Reading a nanobody interface on a rhodanese

How can a binder grip a surface that mixes charged side chains, which are costly to strip of water, with small nonpolar patches? That is the problem at this largely helical site on a rhodanese from a Chromatiales bacterium. All structures and binding outcomes here are computed predictions, with no affinity measurements behind them.

Target sequence: MKLKLGSKELVARAEREIETLTPGEVNERIGKEDVLLIDVRDYRELKKEGKIAGSINVPRGLLEFWIDPDSPYYKDFFDQAEEIIFHCALGLRSALAAQTVRKMGFENVSHMGGGFSQWVEDIGQVESVEK

Starting nanobody: QVQLVESGGGLVQAGDSLRLACAASGITFSNADMGWFRQAPGKEREYIARIMAFTDRTYYADSVKGRYTISRDNAKNTAYLQMNSLKPEDTANYYCAAIYLGDYGGFGFLEYYWGQGTQVTVSS

Predicted complex (target, then binder):
């Protein structure tokens, strides 16, 4: 299979279009009532690795349908969002998620560089996810 | 077989510099984030620095920010840690780690591979 664009270049292009935040910058912003921290990992990653307190899991493959108010799958926790920050495990999927949501028309969007793995090292606040 | 081999440790005086190297084999090095950690006797392992594979972004623990520089050479499958202005409290066994999303049934679980460590001792 020959692809016109590889995943490394897709992420690089996304990061040129959207803001990349450090875990410290994310930590300073979460807790404000109109900021959502969206975890686009698979739920099994949350069960195995834990989650950031206050984050909401929106698996990457469902995002476009859950965020669209005209979709029958819309999740109303998006109603109050004035800022959305995406994260994943390493900060790769979240760059693509942020780019996609910006293309859909939500401009105040960013992602956390280094993902959950870097959050554990810089901040260390992790909540267990049971069963 | 993933293998990470650290080198460059030793005994130095406060204020000196050292450069650690981590040679990797058995992985696609260009796809792995590389990190350095340290552990002093009787203490828990401490995160030090990370360099990402895909974006080349670097991250540092506050304890070493401004004194340490992480880098990588993908052609040599090697990560480096330049340590400047060393202090006695930097004395520890230094480990490199390779971190990437594993090929586990199509799901991206974090996988860590560790070296055996190299000792750095800083005397006053």
């Amino acid at each position: 299979m020959k692809l016109k664009l590889g995943s490394k270049e897709l992420v690089a292009r996304a990061e040129r279009e959207i803001e990349t935040l450090t875990p410290g910058e994310v930590n300073e912003r979460i807790g404000k009532e109109d900021v959502l921290l969206i975890d686009v990992r698979d739920y099994r990653e949350l069960k195995k690795e834990g989650k950031i307190a206050g984050s909401i899991n929106v698996p990457r493959g469902l995002l476009e349908f859950w965020i669209d108010p005209d979709s029958p799958y819309y999740k109303d926790f998006f109603d109050q969002a004035e800022e959305i920050i995406f994260h994943c495990a390493l900060g790769l999927r979240s760059a693509l998620a942020a780019q996609t949501v910006r293309k859909m028309g939500f401009e105040n969007v960013s992602h956390m560089g280094g993902g959950f793995s870097q959050w554990v090292e810089d901040i260390g606040q992790v909540e267990s996810v049971e069963k | 077989q993933v293998q990470l081999v650290e080198s460059g440790g030793g005994l130095v005086q406060a204020g000196d510099s050292l450069r650690l190297a981590c040679a990797a084999s058995g992985i696609t090095f260009s796809n792995a984030d590389m990190g350095w950690f340290r552990q002093a006797p009787g203490k828990e392992r401490e995160y030090i620095a990370r360099i990402m594979a895909f974006t080349d972004r670097t991250y540092y623990a506050d304890s070493v920010k401004g004194r340490y520089t992480i880098s990588r050479d993908n052609a040599k499958n090697t990560a480096y840690l330049q340590m400047n202005s060393l202090k006695p409290e930097d004395t520890a066994n230094y480990y490199c780690a390779a971190i990437y999303l594993g090929d586990y049934g199509g799901f991206g679980f974090l996988e860590y591979y560790w070296g055996q460590g190299t000792q750095v001792t800083v005397s006053s």

Numbering runs sequentially along each chain and follows no antibody scheme. Every change is made in the nanobody, and each design is compared with the incumbent, the best so far.

At the start, framework Phe37 and Tyr47 meet target Glu121. In the CDR2 loop, Arg50 hydrogen-bonds to target Ser117, Phe54 rests on target Lys8 and Leu92, Arg57 pairs with target Glu15, and Tyr59 bonds to the target's backbone. CDR3 covers the region around target Arg44 and Leu90.

Would Tyr100Arg/Phe109Trp be considered an affinity-maturing change?

Result: No, predicted affinity stays about flat, and the starting design remains the incumbent. In CDR3, Phe109 lies across target Arg44, Glu45 and Lys48, whereas Trp keeps only Lys48. Position 100 gives up a faint contact with target Leu90. Together, these losses appear tolerable.

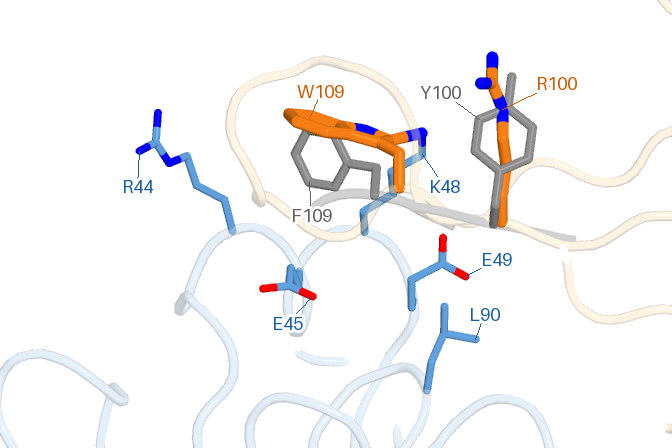
Phe109Trp/Tyr100Arg near target Arg44, Glu45, Lys48 and Leu90, with old side chains gray, new ones orange and target residues blue. Throughout, dashed lines are the polar contacts of just the one model drawn; the description keeps to bonds found in a majority of the models.

Does Tyr104Glu/Phe107Ala cost us anything in binding to the target?

Result: No, it gains predicted binding and becomes the incumbent. Position 104 has no lasting target contact either way. Ala107 retains Phe's contact with target Arg44 but not Asp42, and the nanobody's Gly105 backbone now hydrogen-bonds to Arg44. Removing bulk may let CDR3 settle closer, though neither change is tested alone.

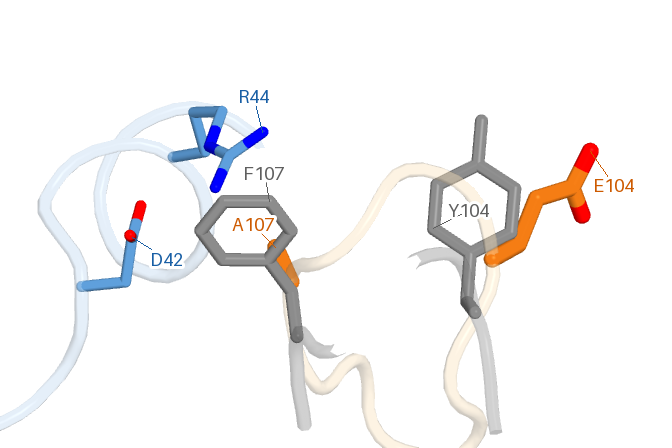
Phe107Ala/Tyr104Glu with target Asp42 and Arg44.

Does Gly105Asp/Gly108Leu do anything to binding at all?

Result: Yes, it weakens predicted binding. Asp105 loses the backbone bond to target Arg44 despite bringing an opposite charge. Gly108 grazes target Glu45, and Leu adds only a light touch on Arg93. The lost bond is a plausible cause.

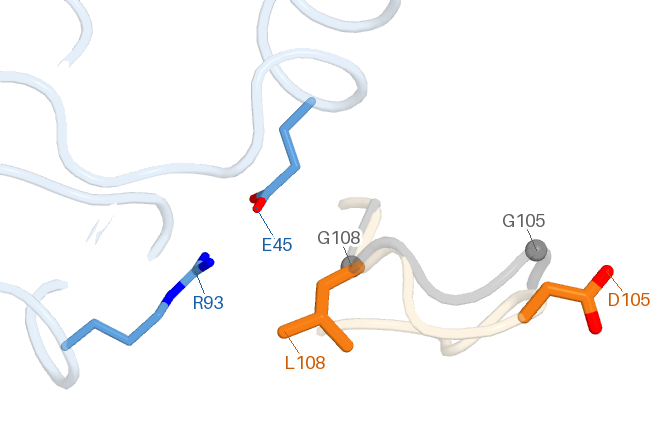
Gly105Asp/Gly108Leu with target Glu45 and Arg93.

Would Arg50Lys/Arg57Met count as affinity maturation?

Result: No, it severely erodes predicted affinity, and the nanobody can no longer be placed reliably. Arg50 bonds to target Ser117, while Arg57 forms a salt bridge with target Glu15 and a hydrogen bond to Thr20. Lys lacks arginine's broad bonding group and Met is uncharged, so either could be responsible.

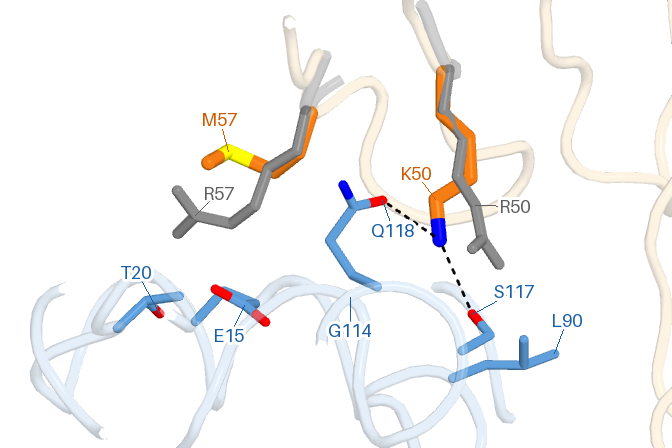
Arg50Lys/Arg57Met with target Glu15, Thr20 and Ser117.

Does Thr28Ile/Ala53Leu/Gly108Leu cost any binding?

Result: Yes, predicted binding drops. Position 28 in CDR1 stays clear of the target, Leu53 in CDR2 only brushes target Lys8 as Ala did, and Leu108 skims target Glu45 and Arg93. The nanobody's Met52 and Phe54 even pick up target Leu90 and Ser7, respectively, so the contacts leave the decline unexplained.

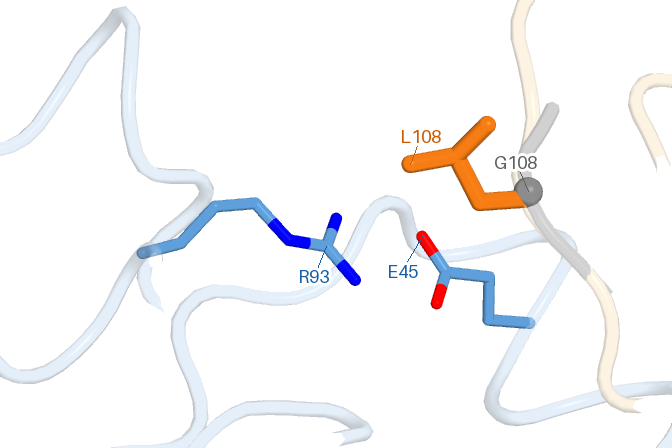
Gly108Leu with target Glu45 and Arg93.

Does Leu101Trp/Phe109Glu affect binding at all?

Result: Yes, it greatly weakens predicted binding, leaving no trustworthy model of the complex. Leu101 in CDR3 fits against the target's nonpolar Ala89 and Leu90, where Trp may be too large. Glu109 replaces the ring lying over target Arg44, Glu45 and Lys48 with a charge that Glu45 could repel.

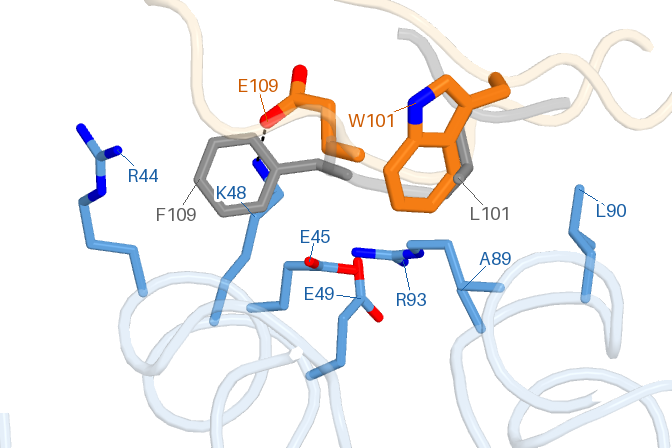
Leu101Trp/Phe109Glu with target Arg44, Glu45, Lys48, Ala89 and Leu90.

Would Arg50Thr/Phe54Arg be considered affinity-maturing?

Result: No, predicted affinity falls steeply, and the binding orientation becomes uncertain. Thr50 is probably too short to reproduce arginine's bond to target Ser117. Arg54 puts a positive charge where Phe rested on target Leu92 and the already positive Lys8. Either change could do the damage.

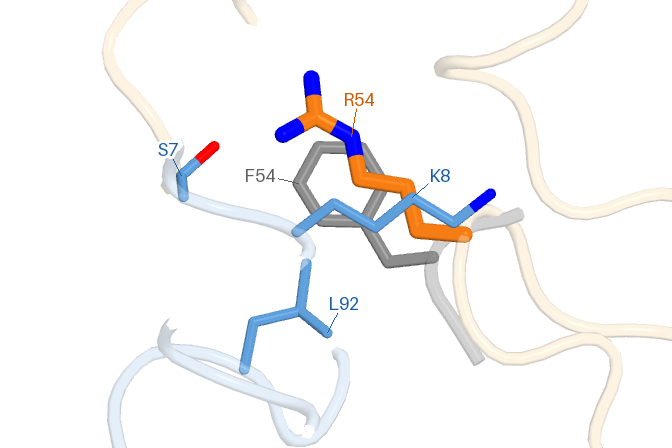
Phe54Arg, laid onto the earlier design's pose, with target Ser7, Lys8 and Leu92.

Do we give up any binding with Asn31Phe/Met52Thr/Gly108Leu?

Result: No, predicted binding improves, and this design becomes the incumbent. Phe31 in CDR1 reaches target Lys8, where Asn had no contact. Thr52 gives up Met's contact with target Gly114, and Leu108 only grazes target Glu45. The nanobody's Phe54 spreads onto target Ser7 and Val11, and Arg50 sits closer against Ser117, although Leu101 slips off Ala89. Better nonpolar coverage of the helix bearing target Lys8 may explain the gain, but no change can be singled out.

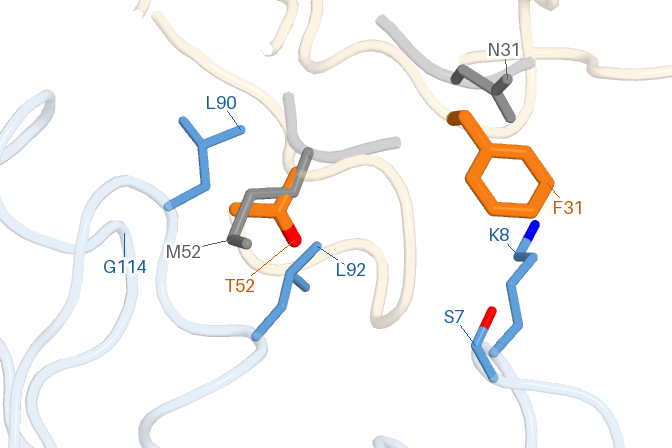
Met52Thr/Asn31Phe with target Ser7, Lys8 and Gly114.

Does Leu108Ile make any difference to binding?

Result: Yes, it weakens predicted binding. Ile presses more firmly on target Glu45, but the nanobody's Gly105 loses its bond to target Arg44, and Phe109 comes away from Arg44 and Glu45. Isoleucine branches next to the backbone, which may distort the loop at its neighbors' expense.

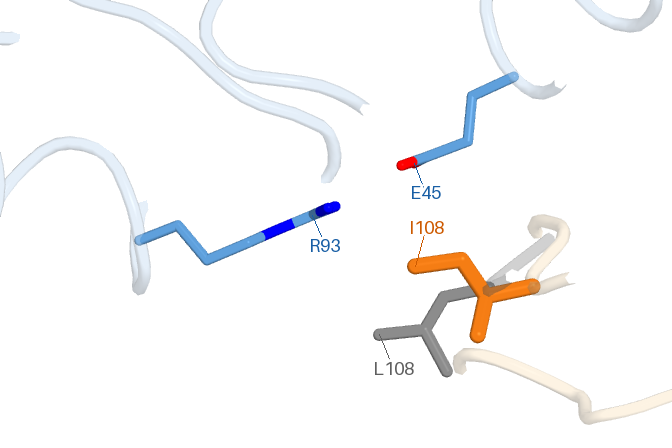
Leu108Ile with target Glu45 and Arg93.

Would Ala53Leu alone be an affinity-maturing change?

Result: Yes, it matures predicted affinity and is carried forward. Ala hardly reaches target Lys8, whereas Leu nestles against target Leu90 and Leu92, a natural hydrophobic match. The nanobody's Arg50 gains a salt bridge with target Glu121 and a bond to the Ser117 backbone, and Tyr59 reaches target Thr22, though Thr55 loses a bond to Glu15. Leu53 missed this patch in the earlier design with Met52, which touched target Leu90 itself, so the smaller Thr52 may make room.

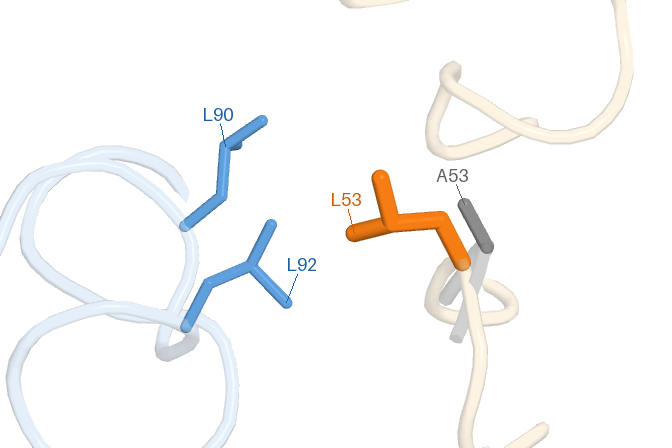
Ala53Leu with target Leu90 and Leu92.

Does Thr52Leu/Tyr112Pro cost us anything in binding?

Result: Yes, a great deal of predicted binding is lost. Leu52 makes fuller contact with target Gly114 than Thr does, but Phe54 leaves target Ser7. At the end of CDR3, Pro112 drops tyrosine's light contacts with target Ser117 and Glu121. Crowding in CDR2 or proline's restricted backbone could be the cause.

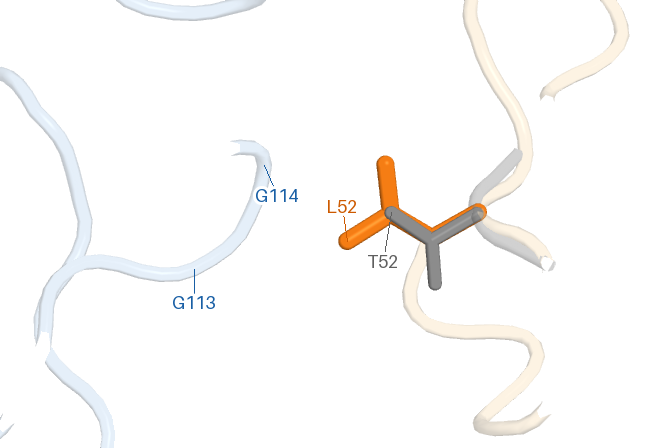
Thr52Leu with target Gly113 and Gly114.

Does Phe109Lys do anything to binding?

Result: Yes, it weakens predicted binding. Lys keeps target Lys48 but leaves Arg44 and Glu45. CDR3 rearranges: Glu104 pairs with target Lys48 and the backbone bond to Arg44 shifts from Gly105 to Gly106, while Leu101 and Ala107 lose target Leu90 and Asp42, respectively. Since Trp also kept only Lys48 without an evident penalty, the trouble may be trading a ring for a flexible, charged chain.

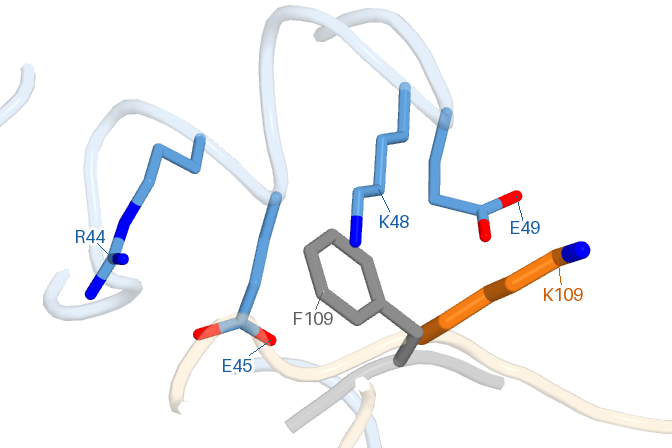
Phe109Lys with target Arg44, Glu45, Lys48 and Glu49.

Would Arg50Asn/Thr55Arg/Ala107Trp mature affinity?

Result: No, it sharply erodes predicted affinity, and no dependable binding geometry emerges. Asn50 lacks the length and charge with which Arg engages target Ser117, Gln118 and Glu121. Arg55 and Trp107 add bulk where Thr sits against target Glu15 and Ala against Asp42 and Arg44. Every replacement of Arg50 has fared badly, though always alongside other changes.

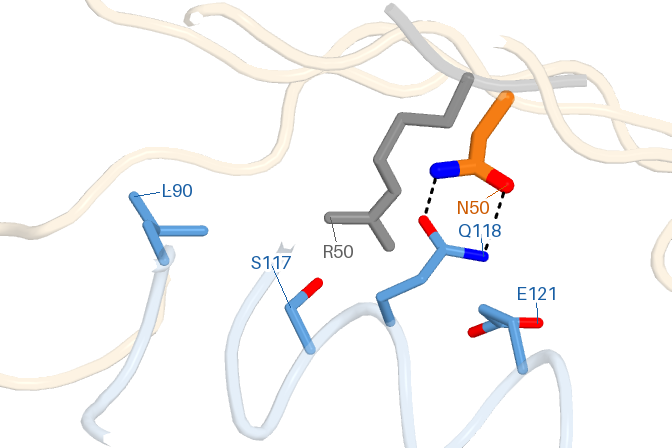
Arg50Asn with target Ser117, Gln118 and Glu121.

Is there a binding cost to Leu101Ser/Ala107Leu/Phe109Tyr?

Result: Yes, the predicted loss is large. Small, polar Ser101 abandons target Ala89 and Leu90. Leu107 trades target Asp42 and Arg44 for glancing contacts with Glu45 and Arg93, and Tyr109 retains only target Lys48. Gly105 also loses its bond to target Arg44. A new bond from Tyr112 to target Glu121 apparently cannot offset this loosening of CDR3.

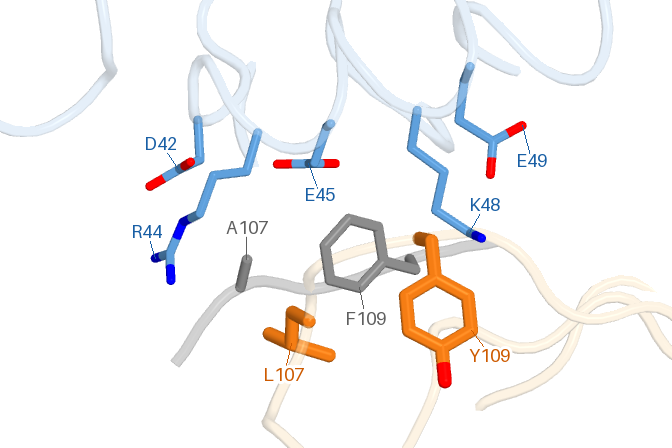
Phe109Tyr/Ala107Leu with target Asp42, Arg44, Glu45 and Lys48.

Does Phe31Asn/Leu53Ala/Ala107Gly alter binding at all?

Result: Yes, it weakens predicted binding greatly. Asn31 loses a slight contact with target Ser7, Ala53 withdraws from target Leu90 and Leu92, and Gly107 leaves target Asp42 and Arg44. Leu108 moves onto target Asp42 and Glu45, but Arg50's salt bridge to Glu121 disappears. This fits the benefit of Leu53 alone and hints that position 107 needs at least a methyl group.

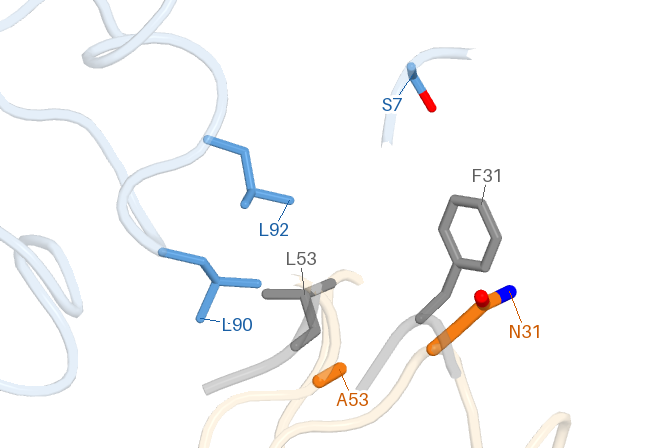
Leu53Ala/Phe31Asn with target Ser7, Leu90 and Leu92.

Would Arg57Ser/Gly105Ala be considered an affinity-maturing change?

Result: No, it erodes predicted affinity. Ser57 reaches neither target Glu15 nor Thr20, while Ala105 preserves the backbone bond to target Arg44. The nanobody's Phe54, Tyr59 and Ala107 also shed contacts. Losing arginine's salt bridge and hydrogen bond is the likelier cause.

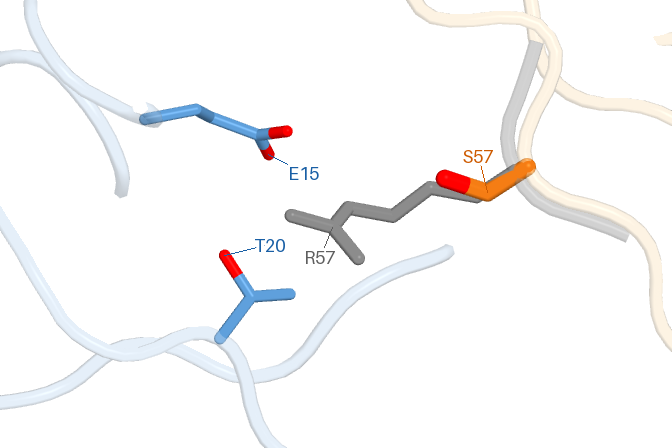
Arg57Ser with target Glu15 and Thr20.

Does Tyr100Val/Gly102Ala cost us any binding?

Result: No, it gains predicted binding and takes over as incumbent. Neither CDR3 position holds a contact with the target before or after. Elsewhere, Leu108 gains a backbone hydrogen bond to target Glu45 and settles against Arg93, and Tyr112 bonds to target Glu121. The effect seems indirect, perhaps through a better-shaped or stiffer loop.

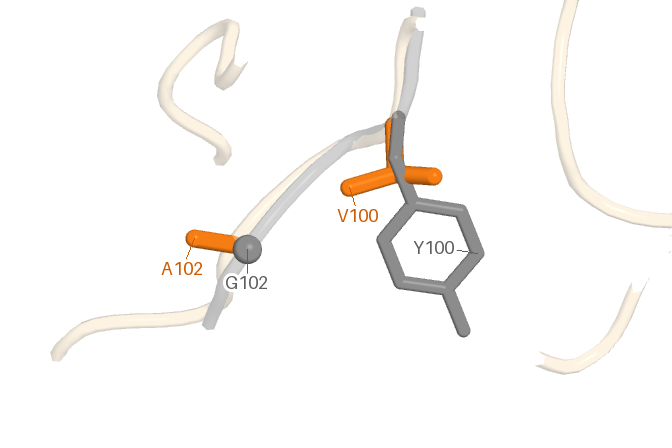
Tyr100Val/Gly102Ala, with no target residue close enough to be drawn.

Does Tyr59Leu/Phe109Asn/Leu110Phe do anything to binding?

Result: Yes, it severely weakens predicted binding. Leu59 keeps target Gln118 but loses Pro23 and, lacking a hydroxyl, the bond to the Gly113 backbone. Asn109 holds only target Lys48. Phe110 gains target Phe116 but gives up Ala89, Leu90 and a backbone bond to Glu49. Arg50's salt bridge also breaks, and a new one between Glu104 and target Lys48 seems too little to compensate.

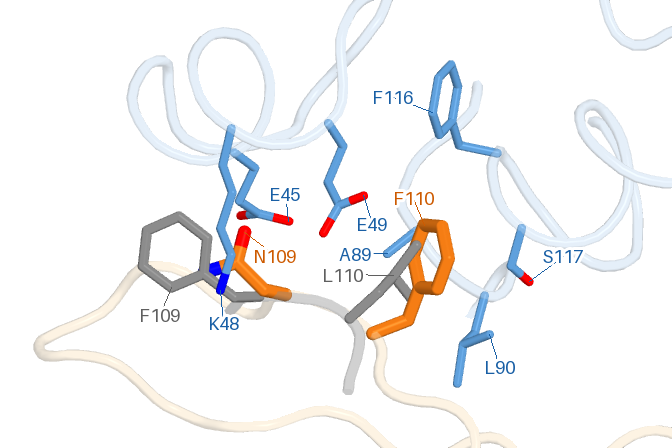
Leu110Phe/Phe109Asn with target Lys48, Glu49, Ala89, Leu90 and Phe116.

The best design overall carries Asn31Phe/Met52Thr/Ala53Leu/Tyr100Val/Gly102Ala/Tyr104Glu/Phe107Ala/Gly108Leu. Its interface is modelled with confidence, and it is predicted to bind far better than the start.

Final nanobody: QVQLVESGGGLVQAGDSLRLACAASGITFSFADMGWFRQAPGKEREYIARITLFTDRTYYADSVKGRYTISRDNAKNTAYLQMNSLKPEDTANYYCAAIVLADEGGALFLEYYWGQGTQVTVSS

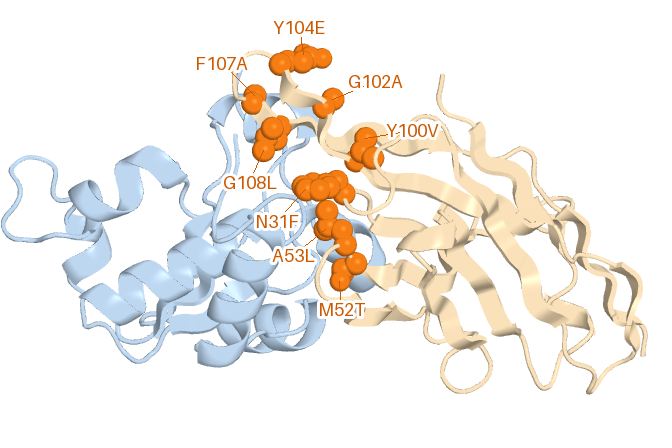
The final complex, with the target pale blue, the nanobody pale orange and side chains that differ from the start as orange spheres.

What does this target want from a binder? In CDR2, the predictions favor long, positive side chains: Arg50 for target Ser117, Gln118 and Glu121, and Arg57 for target Glu15 and Thr20. They favor hydrophobic Leu53 and Phe54 over target Leu90, Leu92 and Val11, with a small neighbor at 52, and Tyr59 with its hydroxyl on the target's Gly113 backbone. Framework Phe37 and Tyr47 support the contact with target Glu121 but are never varied.

In CDR3, the predictions favor Leu101 and Leu110 around target Leu90, a small Ala107 against target Asp42 and Arg44, Leu over Ile at 108, and Phe109 across target Arg44, Glu45 and Lys48. The loop's shape should let its backbone bond to target Arg44, Glu45 and Glu49, and residues away from the interface may help set it.

They disfavor replacing either arginine, putting charge at 54 or 109, and adding bulk at 107, although most of that evidence comes from combined changes. An extra contact is worth little if it displaces those of neighboring residues.